Tuning a nanobody against a GntR regulator

Our target was the C-terminal region of a GntR regulatory protein from Hyphomicrobiales. Its site lay across several helices, where small nonpolar side chains sat among charged ones.

The target sequence was: MHEALQADILMGRLRPRERLVEDDLILRFEATRHAVRRGLDELESEGLVVRQPNRGVRVRDYSRKEVEDLYEIRTALESLAASRILVPADADYVARLKDIAARHEAASRERRFMELSRLNNAFHETLYSGCGNPELSAAIRHYSVMTQPIRTRGFPDQGLRETAIREHWQMIEAIEKGRLDDLVTLCRDHITWPKDFYLRTNGPADALAAE

The binder, a nanobody, started as: EVQLQASGGGLVQAGGSLRLSCAASGRTFSIFDMAWFRQAPGKEREFVTAISWVSGITSYTDSVKGRFTISRDNAKNTVYLEMNSLKPEDTAVYYCATTELWTGLYWSYESNYDYWGQGTQVTVSS

Predicted structure:
């Protein structure tokens, strides 16, 4: 149930502000009320749905300020992690990054967007793990989870997918060459483009709501 | 193509300690998250704890926080579960599991795990 609803939200099959009614979910998934409530609690903890008094559970709709605030935090945390990556880089660390980047590229070309999202997250968590600070890695993961719908909105755009692929390989090269200033710039730019795409096409301005 | 071997179970008195091991073999390069689940007699299998292989981020179910510690040794392709202050309620078969994909905060979902070990029995006598 949770994975199916997550995919529905991330792929836009459930639209922002759309209600998630417990009785409908119980029927759809043939699940207990307890299981449905637990799944909705987990979606809420991930920032994918919001619970409001007298309005139930709804798919989260980000305001411009919320998007800007979340990405301010992400930029700060991810820039710090990138600036602290240990160089010269360990060969296994680099090999793992290359393996994930190749799998991400394949998923992109085959338009396997849920796998693409998970591989993107795997690449960045592996990347930032190079700073050796599990507390920073945990904070980065938290905000990466909370911003998944913003990032996935651009997945149908081939130009953005090709840019993401190229930037991953450029990050690996920067690490191999010990050029952490270049890496920090790449990491910052890498999250800025999906944010700007979302705000231009799907934010509180209704340009792409296709509604 | 990942094989998991769980070991270290046994019989212990309440308040005692055990250390479980889960050794990975085969295509271990792609391991991303590793987890422990447990199944008590007559109950559904439940999440215990997980660790990110690459970043060391951990998660624990509430009933084991402060008593259990998960750790990893990437050179040995092994995760460990240090279990302290054991209670009769901890009696179960303990299973290790792993995934090749990032699971986010969904460590408790069995369906996210691609490979499972056979399990090791832990019995806590009162």
């Amino acid at each position: 149930m949770h994975e199916a609803l997550q995919a529905d939200i991330l792929m836009g099959r459930l639209r922002p502000r759309e209600r998630l009614v417990e009785d409908d979910l119980i029927l759809r998934f043939e699940a207990t009320r307890h299981a449905v409530r637990r799944g909705l609690d987990e979606l809420e903890s991930e920032g994918l749905v919001v619970r409001q008094p007298n309005r139930g559970v709804r798919v989260r709709d980000y305001s411009r300020k919320e998007v800007e605030d979340l990405y301010e935090i992400r930029t700060a945390l991810e820039s710090l992690a990138a600036s602290r990556i240990l160089v010269p880089a360990d060969a296994d660390y680099v090999a793992r990054l290359k393996d994930i980047a190749a799998r991400h590229e394949a998923a992109s070309r085959e338009r396997r967007f849920m796998e693409l999202s998970r591989l993107n997250n795997a690449f960045h968590e592996t990347l930032y793990s190079g700073c050796g600070n599990p507390e920073l890695s945990a904070a980065i993961r938290h905000y990466s989870v909370m911003t998944q719908p913003i990032r996935t909105r651009g997945f149908p755009d081939q130009g953005l997918r090709e840019t993401a692929i190229r930037e991953h390989w450029q990050m690996i090269e920067a690490i191999e060459k010990g050029r952490l200033d270049d890496l920090v710039t790449l990491c910052r730019d890498h999250i800025t483009w999906p944010k700007d795409f979302y705000l231009r096409t799907n934010g509180p301005a209704d340009a792409l709501a296709a509604e | 193509e990942v094989q998991l071997q769980a070991s270290g179970g046994g019989l212990v008195q309440a308040g005692g300690s055990l250390r479980l091991s889960c050794a990975a073999s085969g295509r271990t390069f792609s391991i991303f998250d590793m987890a422990w689940f447990r199944q008590a007699p007559g109950k559904e299998r439940e999440f215990v704890t997980a660790i990110s292989w690459v970043s060391g981020i951990t998660s624990y179910t509430d009933s084991v926080k402060g008593r259990f510690t998960i750790s990893r040794d990437n050179a040995k392709n092994t995760v460990y579960l240090e279990m302290n202050s054991l209670k009769p309620e901890d009696t179960a078969v303990y299973y290790c599991a792993t995934t090749e994909l990032w699971t986010g905060l969904y460590w408790s979902y069995e369906s996210n795990y691609d490979y499972w070990g056979q399990g090791t029995q832990v019995t806590v006598s009162s």

Residues were numbered sequentially along each chain, without an antibody scheme. The binder's CDR1 and CDR2 loops reached target residues including R96, E125 and R141, while CDR3 shared the latter two and extended to V145, H2 and E42. Every binding verdict here was computed from the interface of a predicted structure, and nothing was measured. Each mutant was made from, and compared with, the best design so far: the incumbent.

1. We began with V54→S in CDR2, where valine rested against target R96 and T126 and made a backbone hydrogen bond to S129. When it came to this mutation, predicted binding got worse, and valine stayed. Serine only grazed those residues, which suggested that valine's branched, nonpolar bulk helped seat the loop.

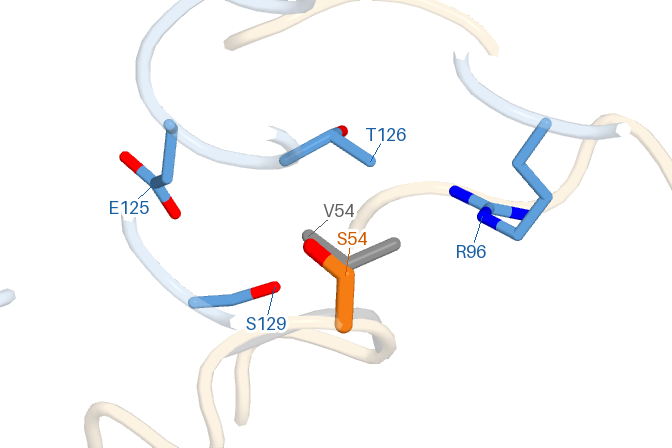
V54→S near target R96, T126 and S129, with the old side chain gray, the new one orange and target residues blue. Throughout, dashed lines are the polar contacts of just the one model drawn; a bond that most other predictions lack is treated as absent in the text.

2. G104→S changed a CDR3 glycine whose backbone hydrogen-bonded to target R141. The mutation hurt modelled binding and was dropped. Serine lost that bond and merely brushed target E46 and R141. Perhaps even a small side chain disturbed a backbone shape that glycine allowed.

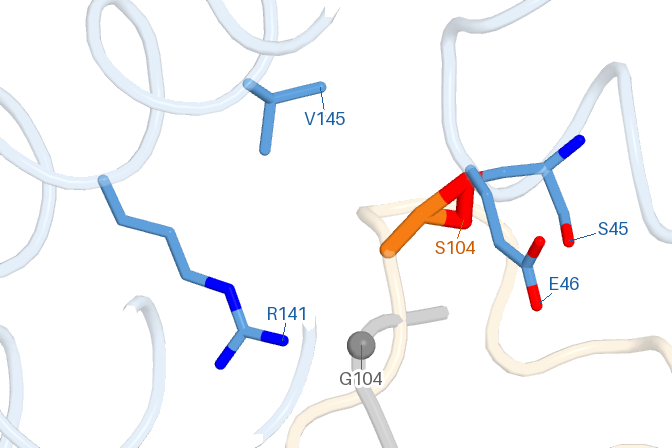
G104→S beside target E46 and R141.

3. D33→W replaced a CDR1 aspartate that formed a salt bridge with target R141. Predicted affinity fell sharply relative to the incumbent, so aspartate stayed. Tryptophan could not be placed reliably, leaving the cause uncertain, though lost charge pairing and added bulk were both plausible.

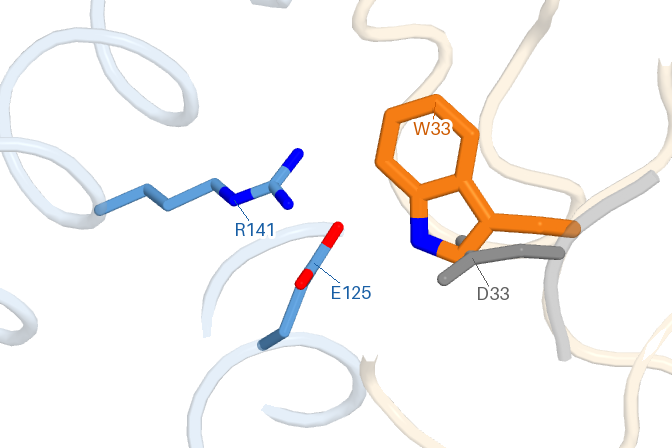
D33→W with target E125 and R141.

4. Y109→R altered a CDR3 tyrosine that lay against target H2 and E42, hydrogen-bonding to the latter. Here, predicted binding stayed about where it was, and the incumbent stood. Arginine formed a salt bridge with E42 but gave up H2, while binder L101 lost contact with target L119. The gain and losses may have cancelled.

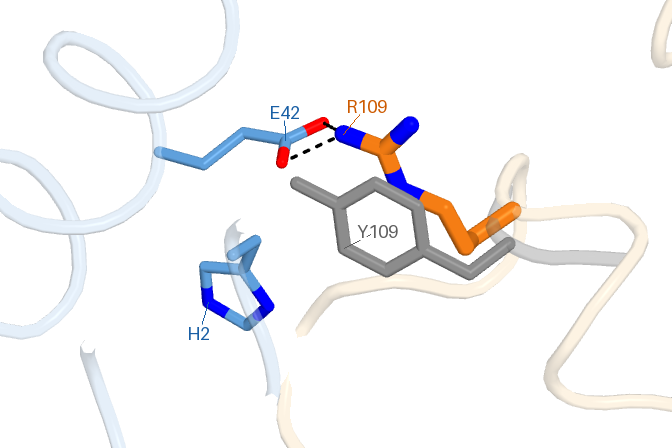
Y109→R with target H2 and E42.

5. Y109→N put a small amide in place of that same ring against target H2 and E42. It neither helped nor hurt computed binding appreciably, and was not kept. Asparagine found no stable partner, so the tyrosine's contacts probably contributed little.

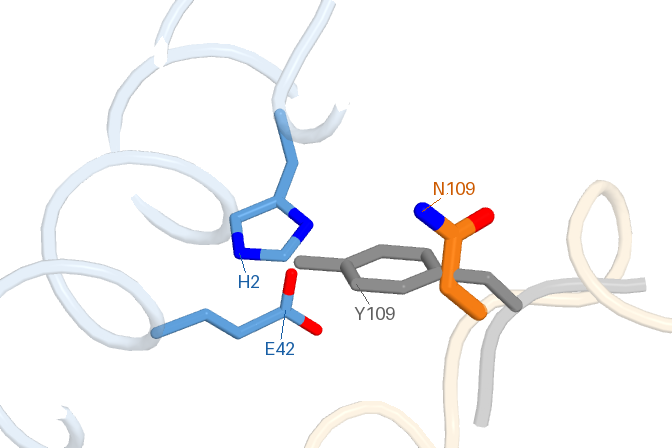
Y109→N near target H2 and E42.

6. I31→L exchanged isomers in CDR1, where the isoleucine backbone hydrogen-bonded to target R96. Predicted affinity increased, and this mutant became the incumbent. Leucine itself hardly reached R96. Elsewhere, binder W102 gained a backbone hydrogen bond to target R118, and binder S52 lost its bond to target E125. A subtle repositioning was possible, but the contacts did not clearly explain the gain.

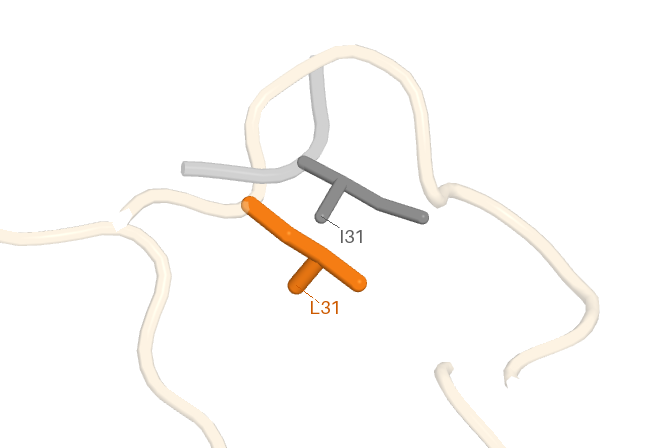
I31→L, with no target residue close enough to be drawn.

7. W102→F changed a CDR3 tryptophan nestled among target N121, A122, E125, R141 and V145, with hydrogen bonds to E125 and, through its backbone, R118. With this mutation, predicted binding got much worse, and tryptophan stayed. Phenylalanine kept most contacts but lost V145 and the E125 bond, presumably because its ring was smaller and lacked the indole NH. Regained hydrogen bonds from binder S52 and V54 did not compensate.

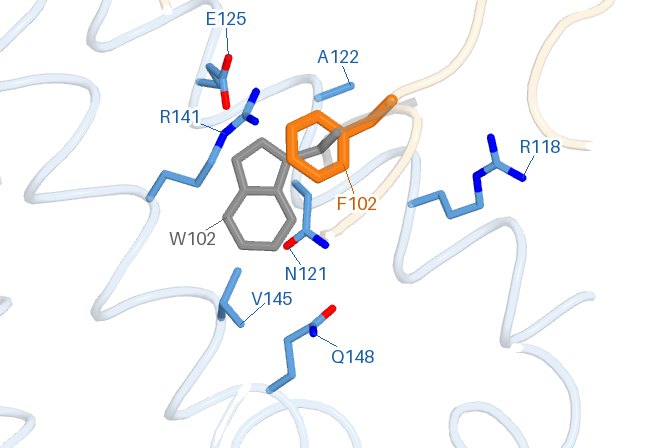
W102→F among target N121, A122, E125, R141 and V145.

8. F29→Y added a hydroxyl to a CDR1 ring that sat against target A95, R96 and D99. This hurt modelled binding badly and was discarded. The backbone hydrogen bond to R96 survived, but the packing disappeared. The patch may have had no room for the hydroxyl, or no way to satisfy it.

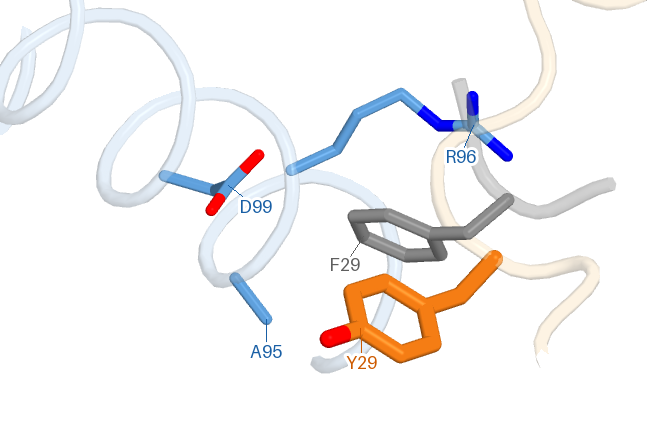
F29→Y beside target A95, R96 and D99.

9. F29→D swapped that same ring on target A95, R96 and D99 for a short acid. Expected affinity decreased, so the incumbent remained. Again only the backbone bond to R96 persisted here, and binder W102 lost its bond to target R118. Both substitutions pointed to nonpolar packing as phenylalanine's likely contribution, although the contacts did not explain why tyrosine cost more.

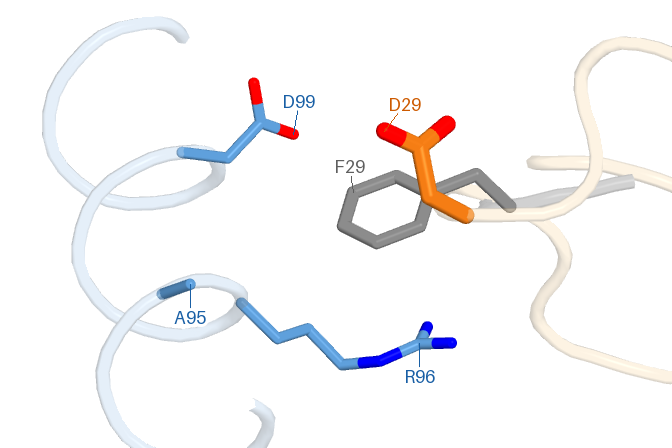
F29→D with target A95, R96 and D99.

10. L105→H replaced a CDR3 leucine that leaned on target V145. When it came to this mutant, predicted binding got worse, and leucine was retained. Histidine still touched V145, but binder W102 lost its backbone bond to target R118. A polar ring was probably a poorer partner for valine's methyl groups.

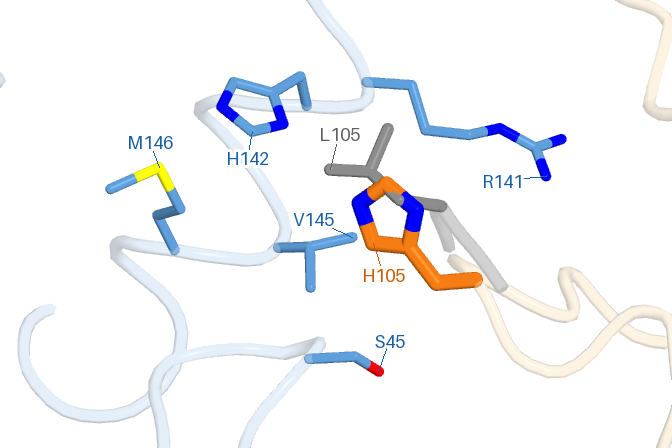
L105→H near target R141, H142 and V145.

11. W102→Y returned to the tryptophan that bonded to target E125 and R118 and contacted N121, A122, R141 and V145. The mutation greatly hurt computed binding and was rejected. Tyrosine held only N121, A122 and R141. Binder S52 and V54 regained hydrogen bonds, though V54 left target T126. A phenol hydroxyl apparently could not stand in for the indole NH, nor the single ring match tryptophan's reach.

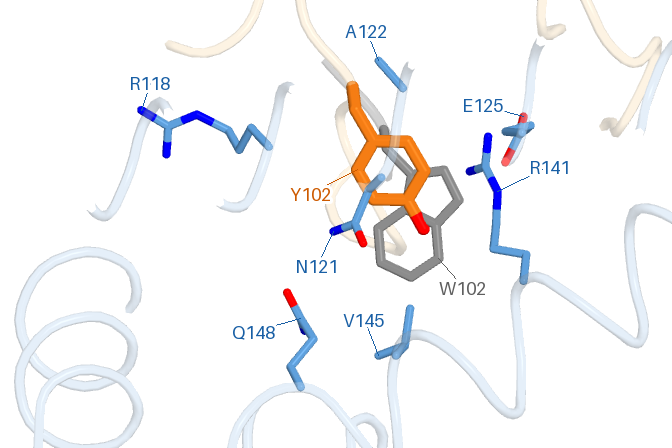
W102→Y among target R118, N121, A122, E125, R141 and V145.

12. Y106→Q changed a CDR3 tyrosine that had touched target H2, Q6 and E46 in the starting design but had no consistent contact in the incumbent. Predicted affinity rose, making this mutant, which also carried L31, the new incumbent. Glutamine settled against target H2 and E46 and hydrogen-bonded to E46, so a flexible amide seemed to suit this polar patch. Binder W102 also picked up target Q148 while losing its bond to R118.

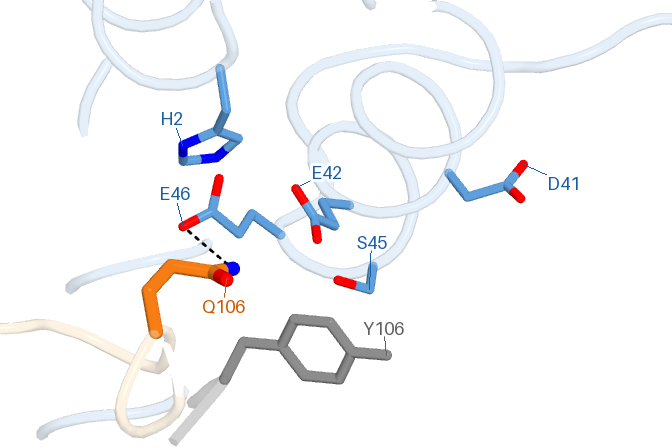
Y106→Q beside target H2, E42, S45 and E46.

13. W102→Y was then made in this new background, where tryptophan still bonded to target E125 and its packing extended to Q148. Predicted binding got much worse, and the incumbent held. Tyrosine again contacted only target N121, A122 and R141. A new hydrogen bond from binder Q106 to target S45 apparently could not offset the loss of target E125, V145 and Q148.

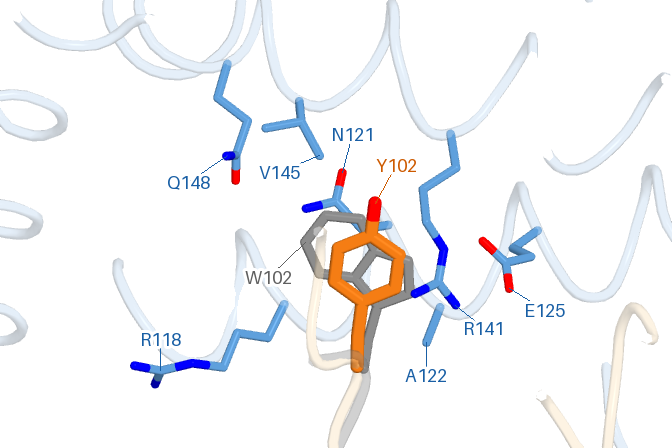
W102→Y with target N121, E125, R141, V145 and Q148.

14. G104→D put an acid at the glycine whose backbone bonded to target R141. It hurt modelled binding severely and was set aside. Aspartate lost that bond and only skimmed target E46, N121, R141 and Q148, forming no salt bridge. Binder W102 lost target Q148, although binder S52, V54 and Q106 gained contacts. As with serine, a side chain here probably displaced the backbone.

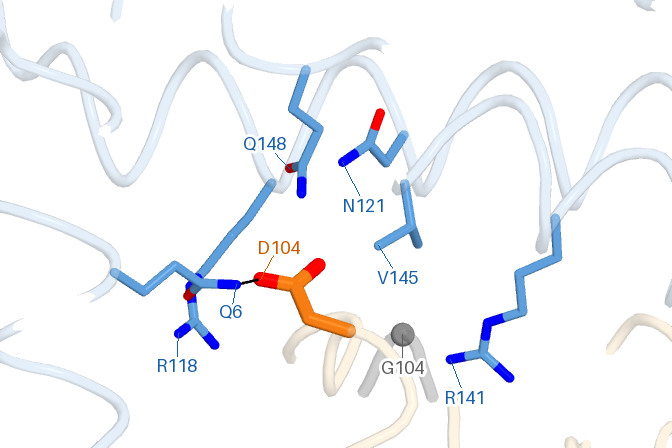
G104→D near target N121, R141, V145 and Q148.

15. Y109→F removed the hydroxyl from the tyrosine resting on target H2 and E42, by now without a hydrogen bond. Predicted affinity was roughly maintained, and the incumbent was kept. Phenylalanine made the same contacts, consistent with a dispensable hydroxyl at a tolerant position.

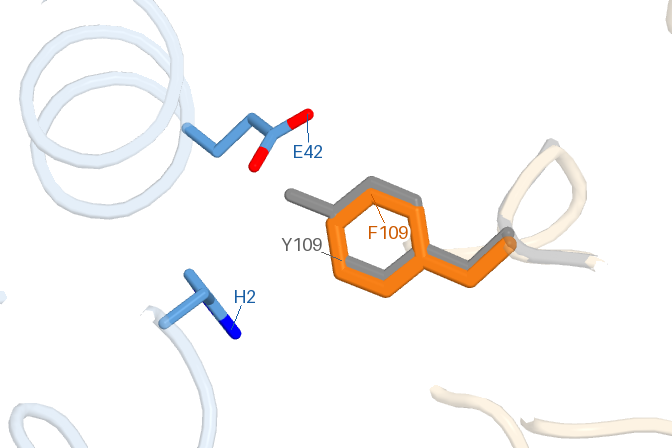
Y109→F with target H2 and E42.

The best design overall carried I31→L/Y106→Q. It was predicted to bind far better than the starting nanobody, and its interface was modelled with confidence.

Its sequence was: EVQLQASGGGLVQAGGSLRLSCAASGRTFSLFDMAWFRQAPGKEREFVTAISWVSGITSYTDSVKGRFTISRDNAKNTVYLEMNSLKPEDTAVYYCATTELWTGLQWSYESNYDYWGQGTQVTVSS

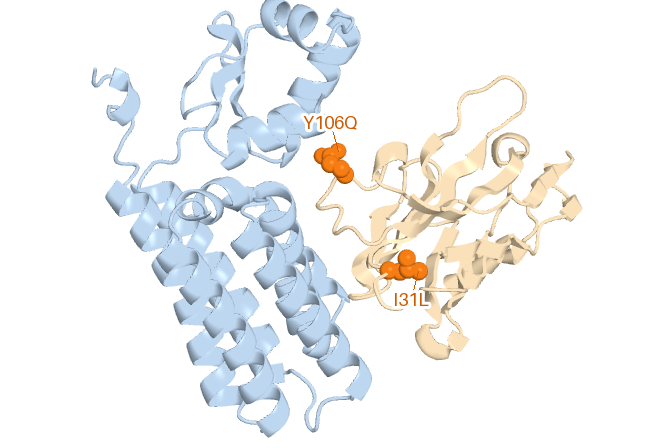
The whole final complex, with the target pale blue, the binder pale orange and the side chains changed by I31→L/Y106→Q as orange spheres.

So what did this target want from a binder? The predictions favored keeping a close fit around target E125 and R141: tryptophan at binder position 102 for broad packing and a hydrogen bond, aspartate at 33 for the salt bridge, and glycine at 104 for a backbone hydrogen bond. They also favored nonpolar side chains at binder F29, V54 and L105, facing target A95 and R96, T126, and V145 respectively.

The predicted gains came from glutamine at binder position 106, offering an amide to target E46, and from leucine at 31, for less evident reasons. Binder position 109 tolerated aromatic, basic and small polar replacements alike. What the predictions advised against was shrinking the ring at 102, adding a side chain at 104, trading the acid at 33 for bulk, or bringing polar groups to 29, 54 and 105.